Mutations in an antibody Fv modelled against 3-hydroxyacyl-ACP dehydratase

The target, 3-hydroxyacyl-ACP dehydratase from Actinomycetes (residues unprefixed): MTGASPLAGAVEVLPGDGEFATAARFTVDAAETVLPGHYPGFPIFPGVCLVECTHQGALATAPDGAKGTALAAVESTRFTGPVFPGDRVDIAMAWQRTPDGDWQCRARLSTARGPAASVRLRYARRPAGEAAA

The starting Fv (heavy chain H:, light chain L:, each numbered sequentially): VH: DVQLQESGPSLVKPSQTLSLTCSVTGDSVTSGIRSWIRKFPGNRLEYMGYVLRSGLAFYNPSLKSRISITRDTSKNQYYLDLNSVTTEDTATYYCANLYGAYWGQGTLVTVSA VL: DIVLTQSPATLSVTPGNSVSLSCRASQSVFIYLHWYQQKSHESPRLLIKYASARASGIPSRFRGRGRGTRFRLSINSVETEDFGMYFCQQNLDLLMTFGGGTKLEIK

The predicted pose of the binder on its target:
């Protein structure tokens, strides 16, 4: 079973720097074949897979005030380096309450080859009466 | 041997919701990234959105207030709902697995009074 | 949005001759640029992935090159079955986009 991640691999919580500066690691399965079109020796799709990795890291490390919220938006992405099957992706997250009472998670992703992505996610509680997916 | 097949109406009136189904065979609907793409008259292709294996959906910002993509694992299907259509939404709609070789045959949807 | 600009819009060729199609990205997409063929009344068919790797079953007369912002698809010795539309597509960004297409037609 490949769990909730779009990539085969595992999320590990790492020590952070306080409640609002959290860290996680996603290790991409060396035999990653779950995405159609993957080709050995080529990097994974950063926009789809790295956002999902970030979301899983965010869920695993969320501050108490952000627990129970759902992903409401991907506010920005910047992909600056490749990620390959077998890579360890370190995710450093900074959490901030928004004026609206939502949460923002700013994440920086890196591998042994250097920076890979920056992702900003918005988390909010679901409106009353909205059906779950 | 994955196959994708679109189904749904070929004619929709303006202001209504366009609802399409993609039936997946040969694979679980949750085992891949499932997308909807449309081709306008004049051959312009547009990604409408996609749903990740986890169920997280991403939508083209130009459609975000009008689009929903959902899945039903028990039927092995995924769906497109596009609200408040206009004649500019007339297009051939494809379900697709865009990392690789799997596209449905496409279904022409005409939006007209 | 990452904009992909394909040129020329239409390319007329006699079968047996070779052609080159261009795709330019508004910002670097590294190697996350893919090529599709679409013939009349058919669904798109993946030709080239990651700028240069042929998809399964694609003849060697199709060759892709490029990195960053400039990409080319070459077709050596065009065959009659090759006529149709060709699209580039990027998947670097969360919003995936297509180029406007090049129509390859018989001269």
């Amino acid at each position: 079973m490949t769990g909730a991640s779009p990539l085969a691999g595992a999320v590990e919580v790492l020590p952070g720097d306080g409640e609002f500066a959290t860290a996680a690691r996603f290790t991409v399965d060396a035999a990653e074949t779950v995405l159609p079109g993957h080709y050995p020796g080529f990097p994974i799709f950063p926009g789809v897979c790295l956002v999902e990795c970030t979301h899983q890291g965010a869920l695993a490390t969320a501050p108490d005030g952000a627990k129970g919220t759902a992903l409401a938006a991907v506010e920005s992405t910047r992909f600056t380096g490749p990620v390959f099957p077998g890579d360890r992706v370190d995710i450093a997250m900074a959490w901030q309450r928004t004026p609206d009472g939502d949460w923002q998670c700013r994440a920086r992703l890196s591998t042994a080859r250097g920076p890979a992505a920056s992702v900003r996610l918005r988390y909010a509680r679901r409106p009353a009466g909205e059906a779950a997916a | 041997d994955v196959q994708l097949q679109e189904s749904g109406p070929s004619l929709v009136k303006p202001s209504q919701t366009l609802s399409l189904t993609c039936s997946v065979t040969g694979d679980s609907v949750t085992s891949g990234i499932r997308s909807w793409i449309r081709k306008f008259p004049g051959n312009r292709l547009e990604y409408m959105g996609y749903v990740l294996r986890s169920g997280l959906a991403f939508y083209n910002p130009s459609l975000k207030s009008r689009i929903s993509i959902t899945r039903d694992t028990s039927k092995n299907q995924y769906y497109l709902d596009l609200n408040s259509v206009t004649t500019e939404d007339t297009a051939t709609y494809y379900c697709a697995n865009l990392y690789g070789a799997y596209w449905g045959q496409g279904t022409l949807v005409t939006v007209s009074a | 949005d990452i904009v992909l600009t394909q040129s020329p819009a239409t390319l007329s060729v006699t079968p047996g001759n070779s052609v080159s199609l261009s795709c330019r990205a508004s910002q670097s997409v590294f190697i996350y640029l893919h090529w599709y063929q679409q013939k009349s009344h058919e669904s798109p068919r993946l030709l080239i992935k990651y700028a240069s790797a042929r998809a399964s079953g694609i003849p060697s007369r199709f060759r892709g090159r490029g990195r960053g912002t400039r990409f080319r698809l070459s077709i050596n010795s065009v065959e009659t079955e090759d006529f149709g539309m060709y699209f580039c597509q990027q998947n670097l960004d969360l919003l995936m986009t297509f180029g406007g297409g090049t129509k390859l037609e018989i001269k």

Every structure and binding outcome here is a computed prediction, not a measurement.

Variant 1. For H:R53P + H:Y99F, the predicted verdict is a loss. In the parent sequence, H:R53 in CDR-H2 lies against P6 and hydrogen-bonds to its backbone, while H:Y99 in CDR-H3 touches L35. Proline cannot donate that bond, a possible cost, but the variant has no reliable pose in which to check.

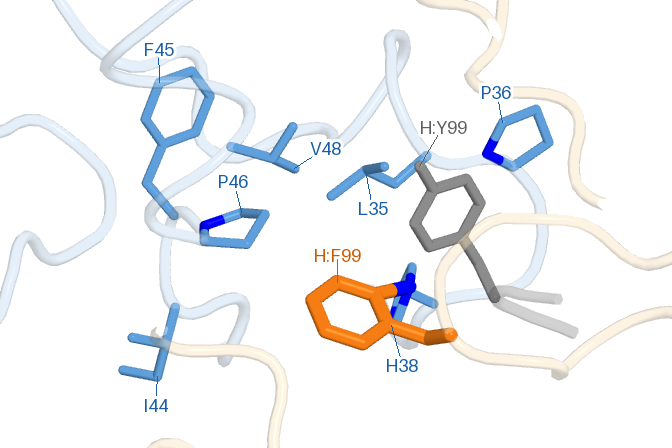
H:Y99F near L35, P46 and V48, with the old side chain gray, the new one orange and target residues blue. Here and below, any dashes link polar atoms that lie close in one sampled model; the text counts only contacts that most of the models share.

Variant 2. Introducing H:L52A + H:Y99V + L:I31V + L:L92Q is expected to lower binding sharply. Three mutations shrink side chains that meet the target: H:L52 at V48 and E52, H:Y99 at L35, and L:I31 at F42 and P43. The fourth puts a polar amide near G47 and F79. Lost nonpolar surface may be responsible, though the new placement is uncertain.

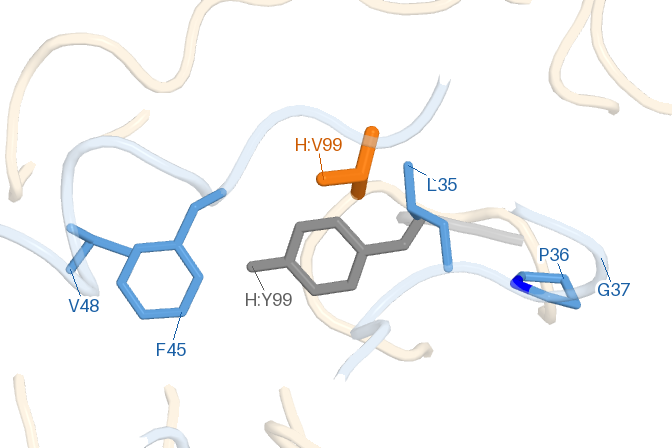
H:Y99V beside L35, P36 and F45.

Variant 3. The modelled grip of the L:Y50W + L:N91R variant loosens. L:Y50 in CDR-L2 rests on Y39 and F42 and hydrogen-bonds to the P43 backbone; L:N91 only grazes P46. Tryptophan removes the hydroxyl, and arginine brings bulk and charge toward a nonpolar ring. Without a dependable pose, neither can be singled out.

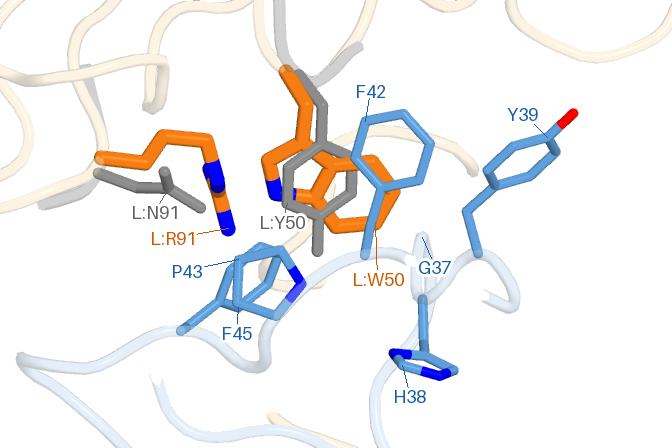
L:Y50W + L:N91R, laid onto the parent's pose, with Y39, F42 and P43.

Variant 4. With H:R53P + L:F30M, the binder is predicted to underperform the parent sequence. Proline again removes the donor to P6, and a flexible chain replaces the CDR-L1 ring that lies on T80. The model finds no convincing arrangement, so the cause stays open.

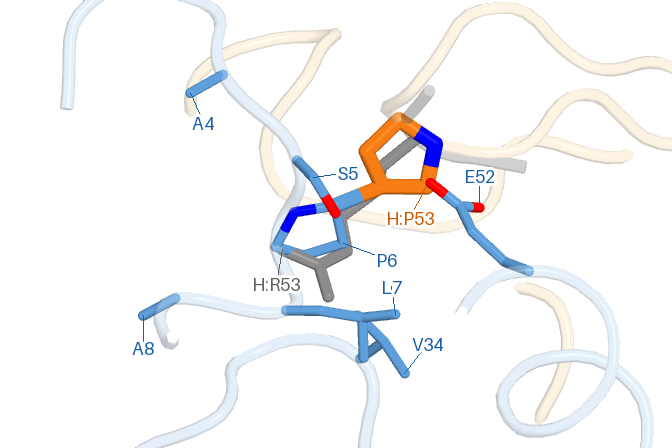
H:R53P near S5, P6 and E52.

Variant 5. Predicted binding after L:F30W + L:Y32L is stronger. Where phenylalanine met only T80, L:W30 covers I44, F79, T80, G81 and P82. Position L:32 trades P43, F45 and P46 for I44, and the pose shifts. The broad indole plausibly suits this stretch of strand and loop, although the mutations are not tested separately. Both enter the parent sequence.

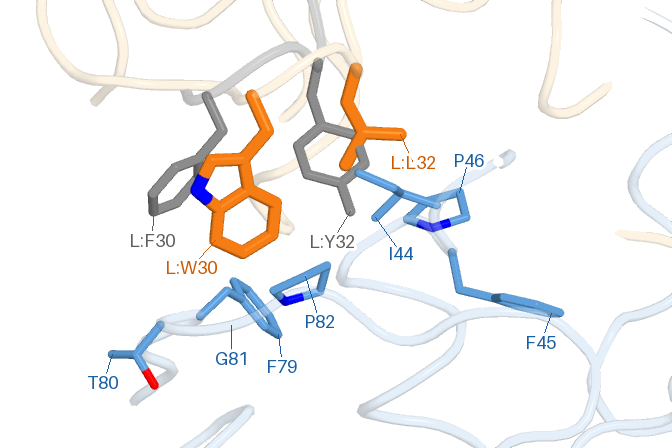
L:F30W + L:Y32L with I44, P46 and F79 through P82.

Variant 6. For H:I33R + L:W30S, the computed verdict is a large loss. H:I33 in CDR-H1 sits against the helix residue V48, an unpromising partner for a charge, and serine is too small to span the tryptophan's patch. Either could matter; no trustworthy pose emerges.

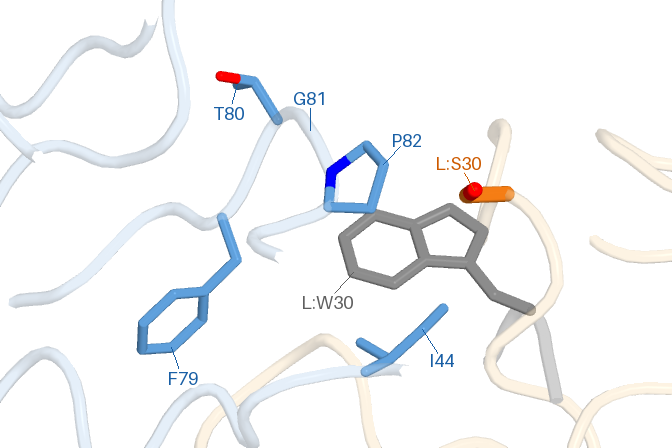
L:W30S facing I44 and F79 through P82.

Variant 7. Introducing H:Y99R + L:Y50L is predicted to lower binding greatly. In the current parent, H:Y99 contacts V34 and P46, and L:Y50 contacts L35, Y39, P43 and I44. They also hydrogen-bond to the backbones of V34 and I44, respectively. Removing both rings from these largely nonpolar surroundings may be too much, though the variant cannot be placed with confidence.

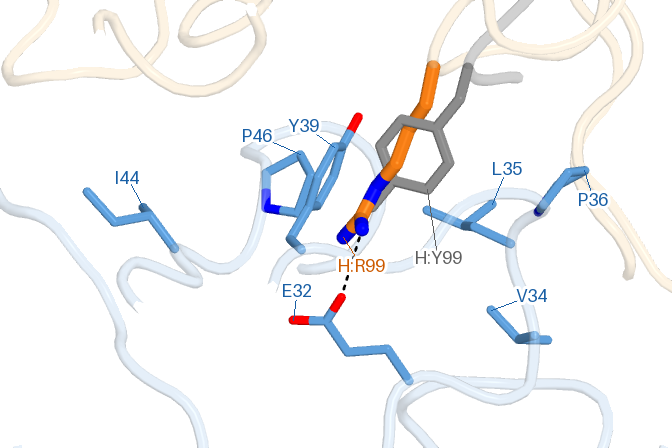
H:Y99R among V34, L35 and P46.

Variant 8. The predicted grip of the H:Y50P + H:Y99N variant neither tightens nor loosens appreciably, and the parent sequence stays. Proline only brushes V48, which H:Y50 lay against. Asparagine exchanges V34, its hydrogen bond and P46 for P36. The contacts do not explain this tolerance, but neither tyrosine appears indispensable.

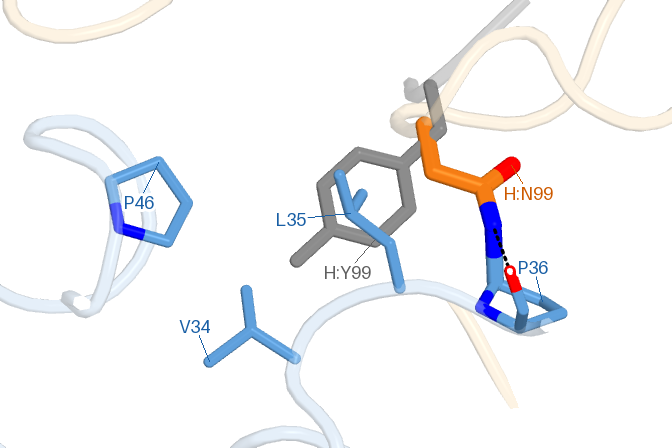
H:Y99N with V34, P36 and P46.

Variant 9. With H:Y99H + L:Y50F, the binder is expected to underperform the parent sequence. Histidine leaves V34 and scarcely reaches P46. L:F50 loses the bond to I44 and meets only F42 and P43, and in the shifted pose L:A53 leaves Y39. Since variant 8 tolerates a small polar residue at H:99, suspicion falls on the missing L:Y50 hydroxyl.

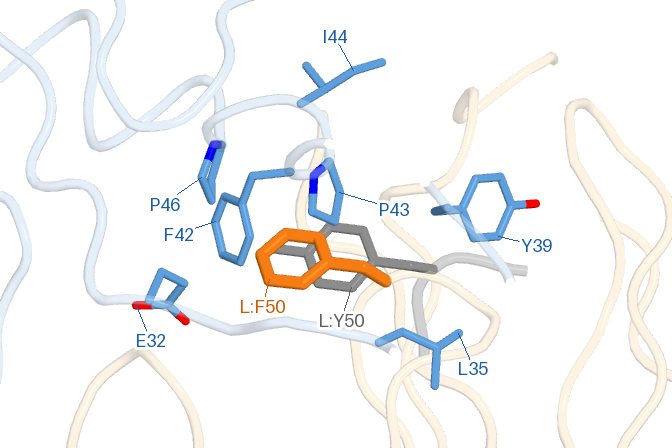
L:Y50F near Y39, F42, P43 and I44.

Variant 10. Computed binding after H:L56F + H:Y99F + L:I31G + L:N91T is stronger. H:F56 extends from L71 along the strand to A72, A73 and V74. H:F99 gives up the hydrogen bond to V34 but adds A4, L35 and V48 to its contacts. L:G31 nearly releases I44, while L:T91 preserves the P46 contact and a backbone bond to G47. Wider aromatic coverage is the likely benefit, though no mutation is isolated. All four are carried forward.

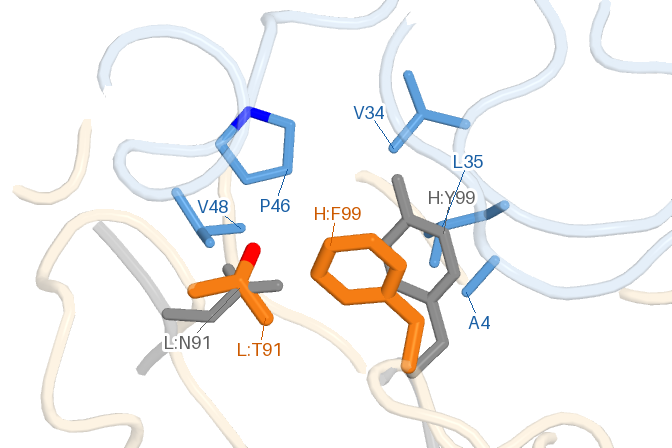
H:Y99F + L:N91T with A4, V34, L35, P46 and V48.

Variant 11. For H:D27F + H:L98I, the predicted verdict is neutral, and neither is kept. Position H:27 makes no lasting contact in either form, and H:I98 settles on V48, which leucine only skimmed. L:K49 gains a salt bridge to E32 but loses its bond to P36, and other contacts reshuffle, perhaps cancelling out.

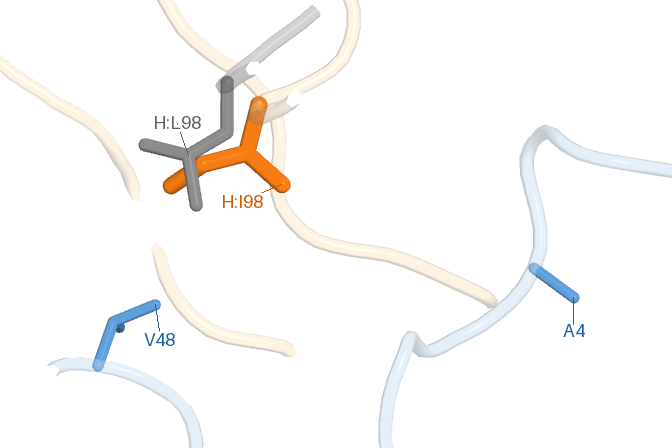
H:L98I beside A4 and V48.

Variant 12. Introducing H:R53P + L:W30M + L:A53I + L:T91D is expected to lower binding. Methionine retains only G81 from the tryptophan's patch. Proline lies against A4, S5 and P6 but forfeits arginine's hydrogen bond to S5. The pose moves, L:I53 leaves Y39, and L:D91 keeps threonine's contacts. The uncovered patch is a plausible cause among several.

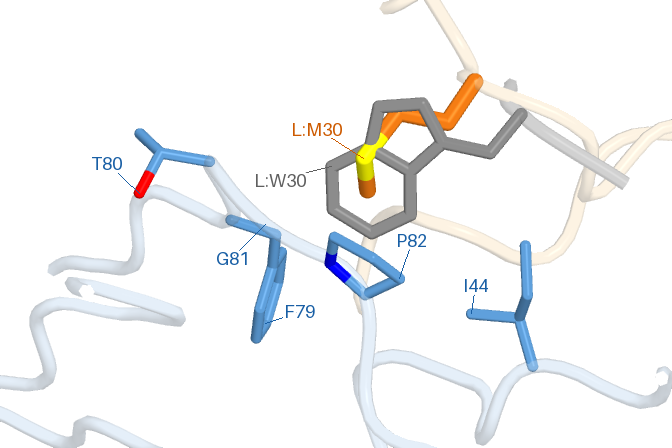
L:W30M opposite I44 and F79 through P82.

Variant 13. The modelled grip of the H:F56L + H:A101G + L:W30F + L:G31M variant loosens. H:L56 retreats to L71 alone, L:F30 loses I44 and F79, and H:G101 leaves P36. Methionine at L:31 touches I44 as faintly as glycine did. Reversing two earlier enlargements probably costs the surface they covered.

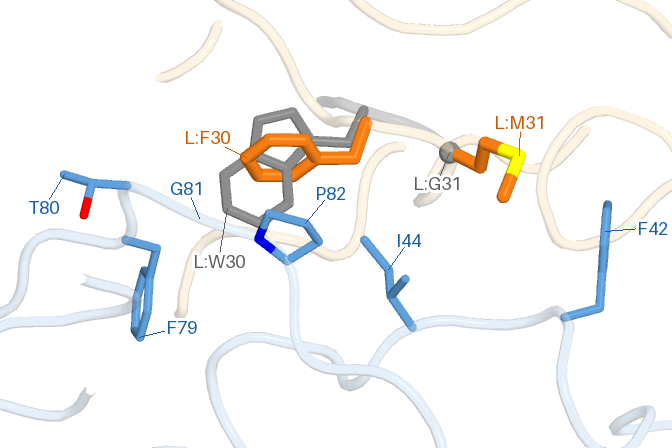
L:W30F + L:G31M with I44, F79, T80 and P82.

Variant 14. With H:Y50W + H:G55Q + L:W30Y + L:L92I, the binder is predicted to underperform the parent sequence. H:W50 still meets V48, and H:55 stays clear of the target. L:I92 keeps F79 but loses a backbone bond to G47. L:Y30 only glances off the tryptophan's patch, suggesting that a single ring is a poor substitute for indole.

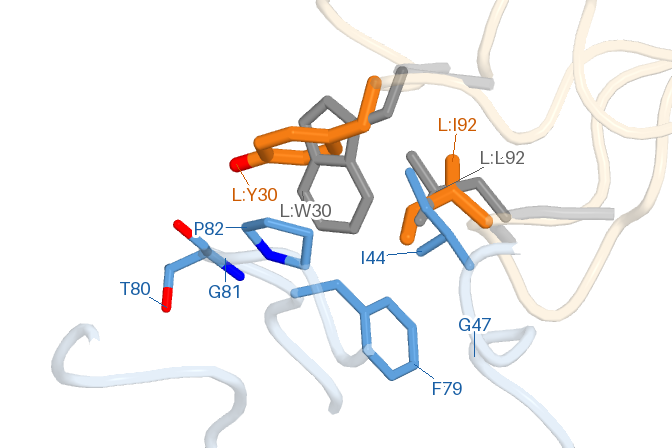
L:W30Y + L:L92I near I44, G47, F79 and T80.

Variant 15. Predicted binding after H:D27E + H:G55A + H:F56L + L:L94Y is much weaker. The first two positions have no stable contacts. H:L56 touches H55 and L71 but abandons A72 through V74. L:Y94 meets the same V48, V51, V74 and T77 as leucine, yet the pose shifts and H:R53 loses its bond to S5. Tyrosine may be too bulky between helix and strand, compounding the loss of the H:56 ring.

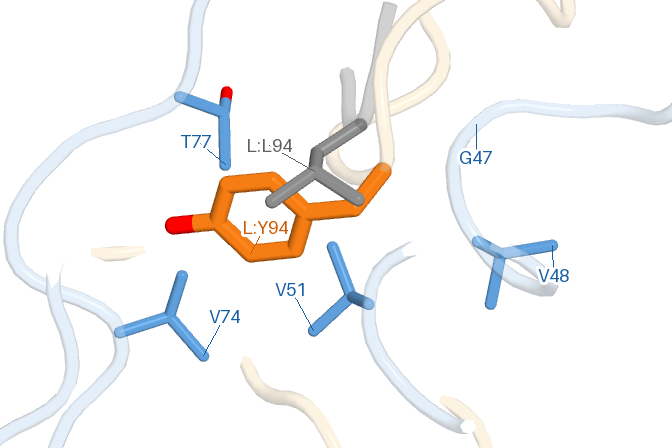
L:L94Y among V48, V51, V74 and T77.

Variant 16. For H:A101D + L:L92H, the computed verdict is a gain, and both are kept. Position H:101 moves from P36 to A4. L:H92 loses the backbone bond to G47 and barely reaches F79, so these local changes explain little. Elsewhere, H:R53 exchanges its bond to S5 for a salt bridge and a backbone hydrogen bond with E52, which H:I33 now also touches. The benefit may therefore be indirect.

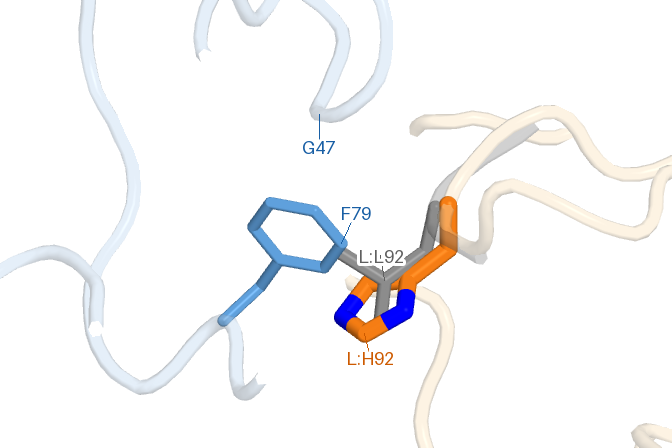
L:L92H next to G47 and F79.

Variant 16 is the best design overall, with a confidently modelled interface and far stronger predicted binding than the start. It carries H:L56F + H:Y99F + H:A101D + L:F30W + L:I31G + L:Y32L + L:N91T + L:L92H.

The final sequence: VH: DVQLQESGPSLVKPSQTLSLTCSVTGDSVTSGIRSWIRKFPGNRLEYMGYVLRSGFAFYNPSLKSRISITRDTSKNQYYLDLNSVTTEDTATYYCANLFGDYWGQGTLVTVSA VL: DIVLTQSPATLSVTPGNSVSLSCRASQSVWGLLHWYQQKSHESPRLLIKYASARASGIPSRFRGRGRGTRFRLSINSVETEDFGMYFCQQTHDLLMTFGGGTKLEIK

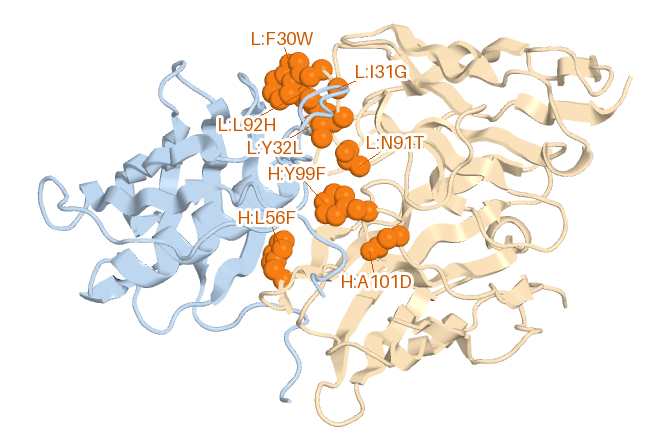
The final complex, with the target pale blue, the binder pale orange and side chains that differ from the start as orange spheres.

For this target, the predictions favor broad nonpolar coverage with a few well-placed polar groups. They favor tryptophan at L:30 over I44 and F79 through P82, and phenylalanine at H:56 along L71 through V74. Phenylalanine also suits H:99, near P46, V48 and C49, although a ring there is not always required. Hydrophobic side chains at H:I33, H:L98, L:L94 and L:M96 gather on the helix around V48 and V51, and L:L32 meets I44 and P46. Arginine at H:53 complements E52, while tyrosine remains the preferred residue at L:50, beside P43.

The predictions argue against smaller residues at L:30 or H:56, proline at H:53, replacement of L:Y50, and tyrosine at L:94. Arginine at H:33, H:99 or L:91, facing nonpolar surface, also appears only in losing variants. Because every variant combines mutations, these preferences are inferences, best supported for the tryptophan at L:30.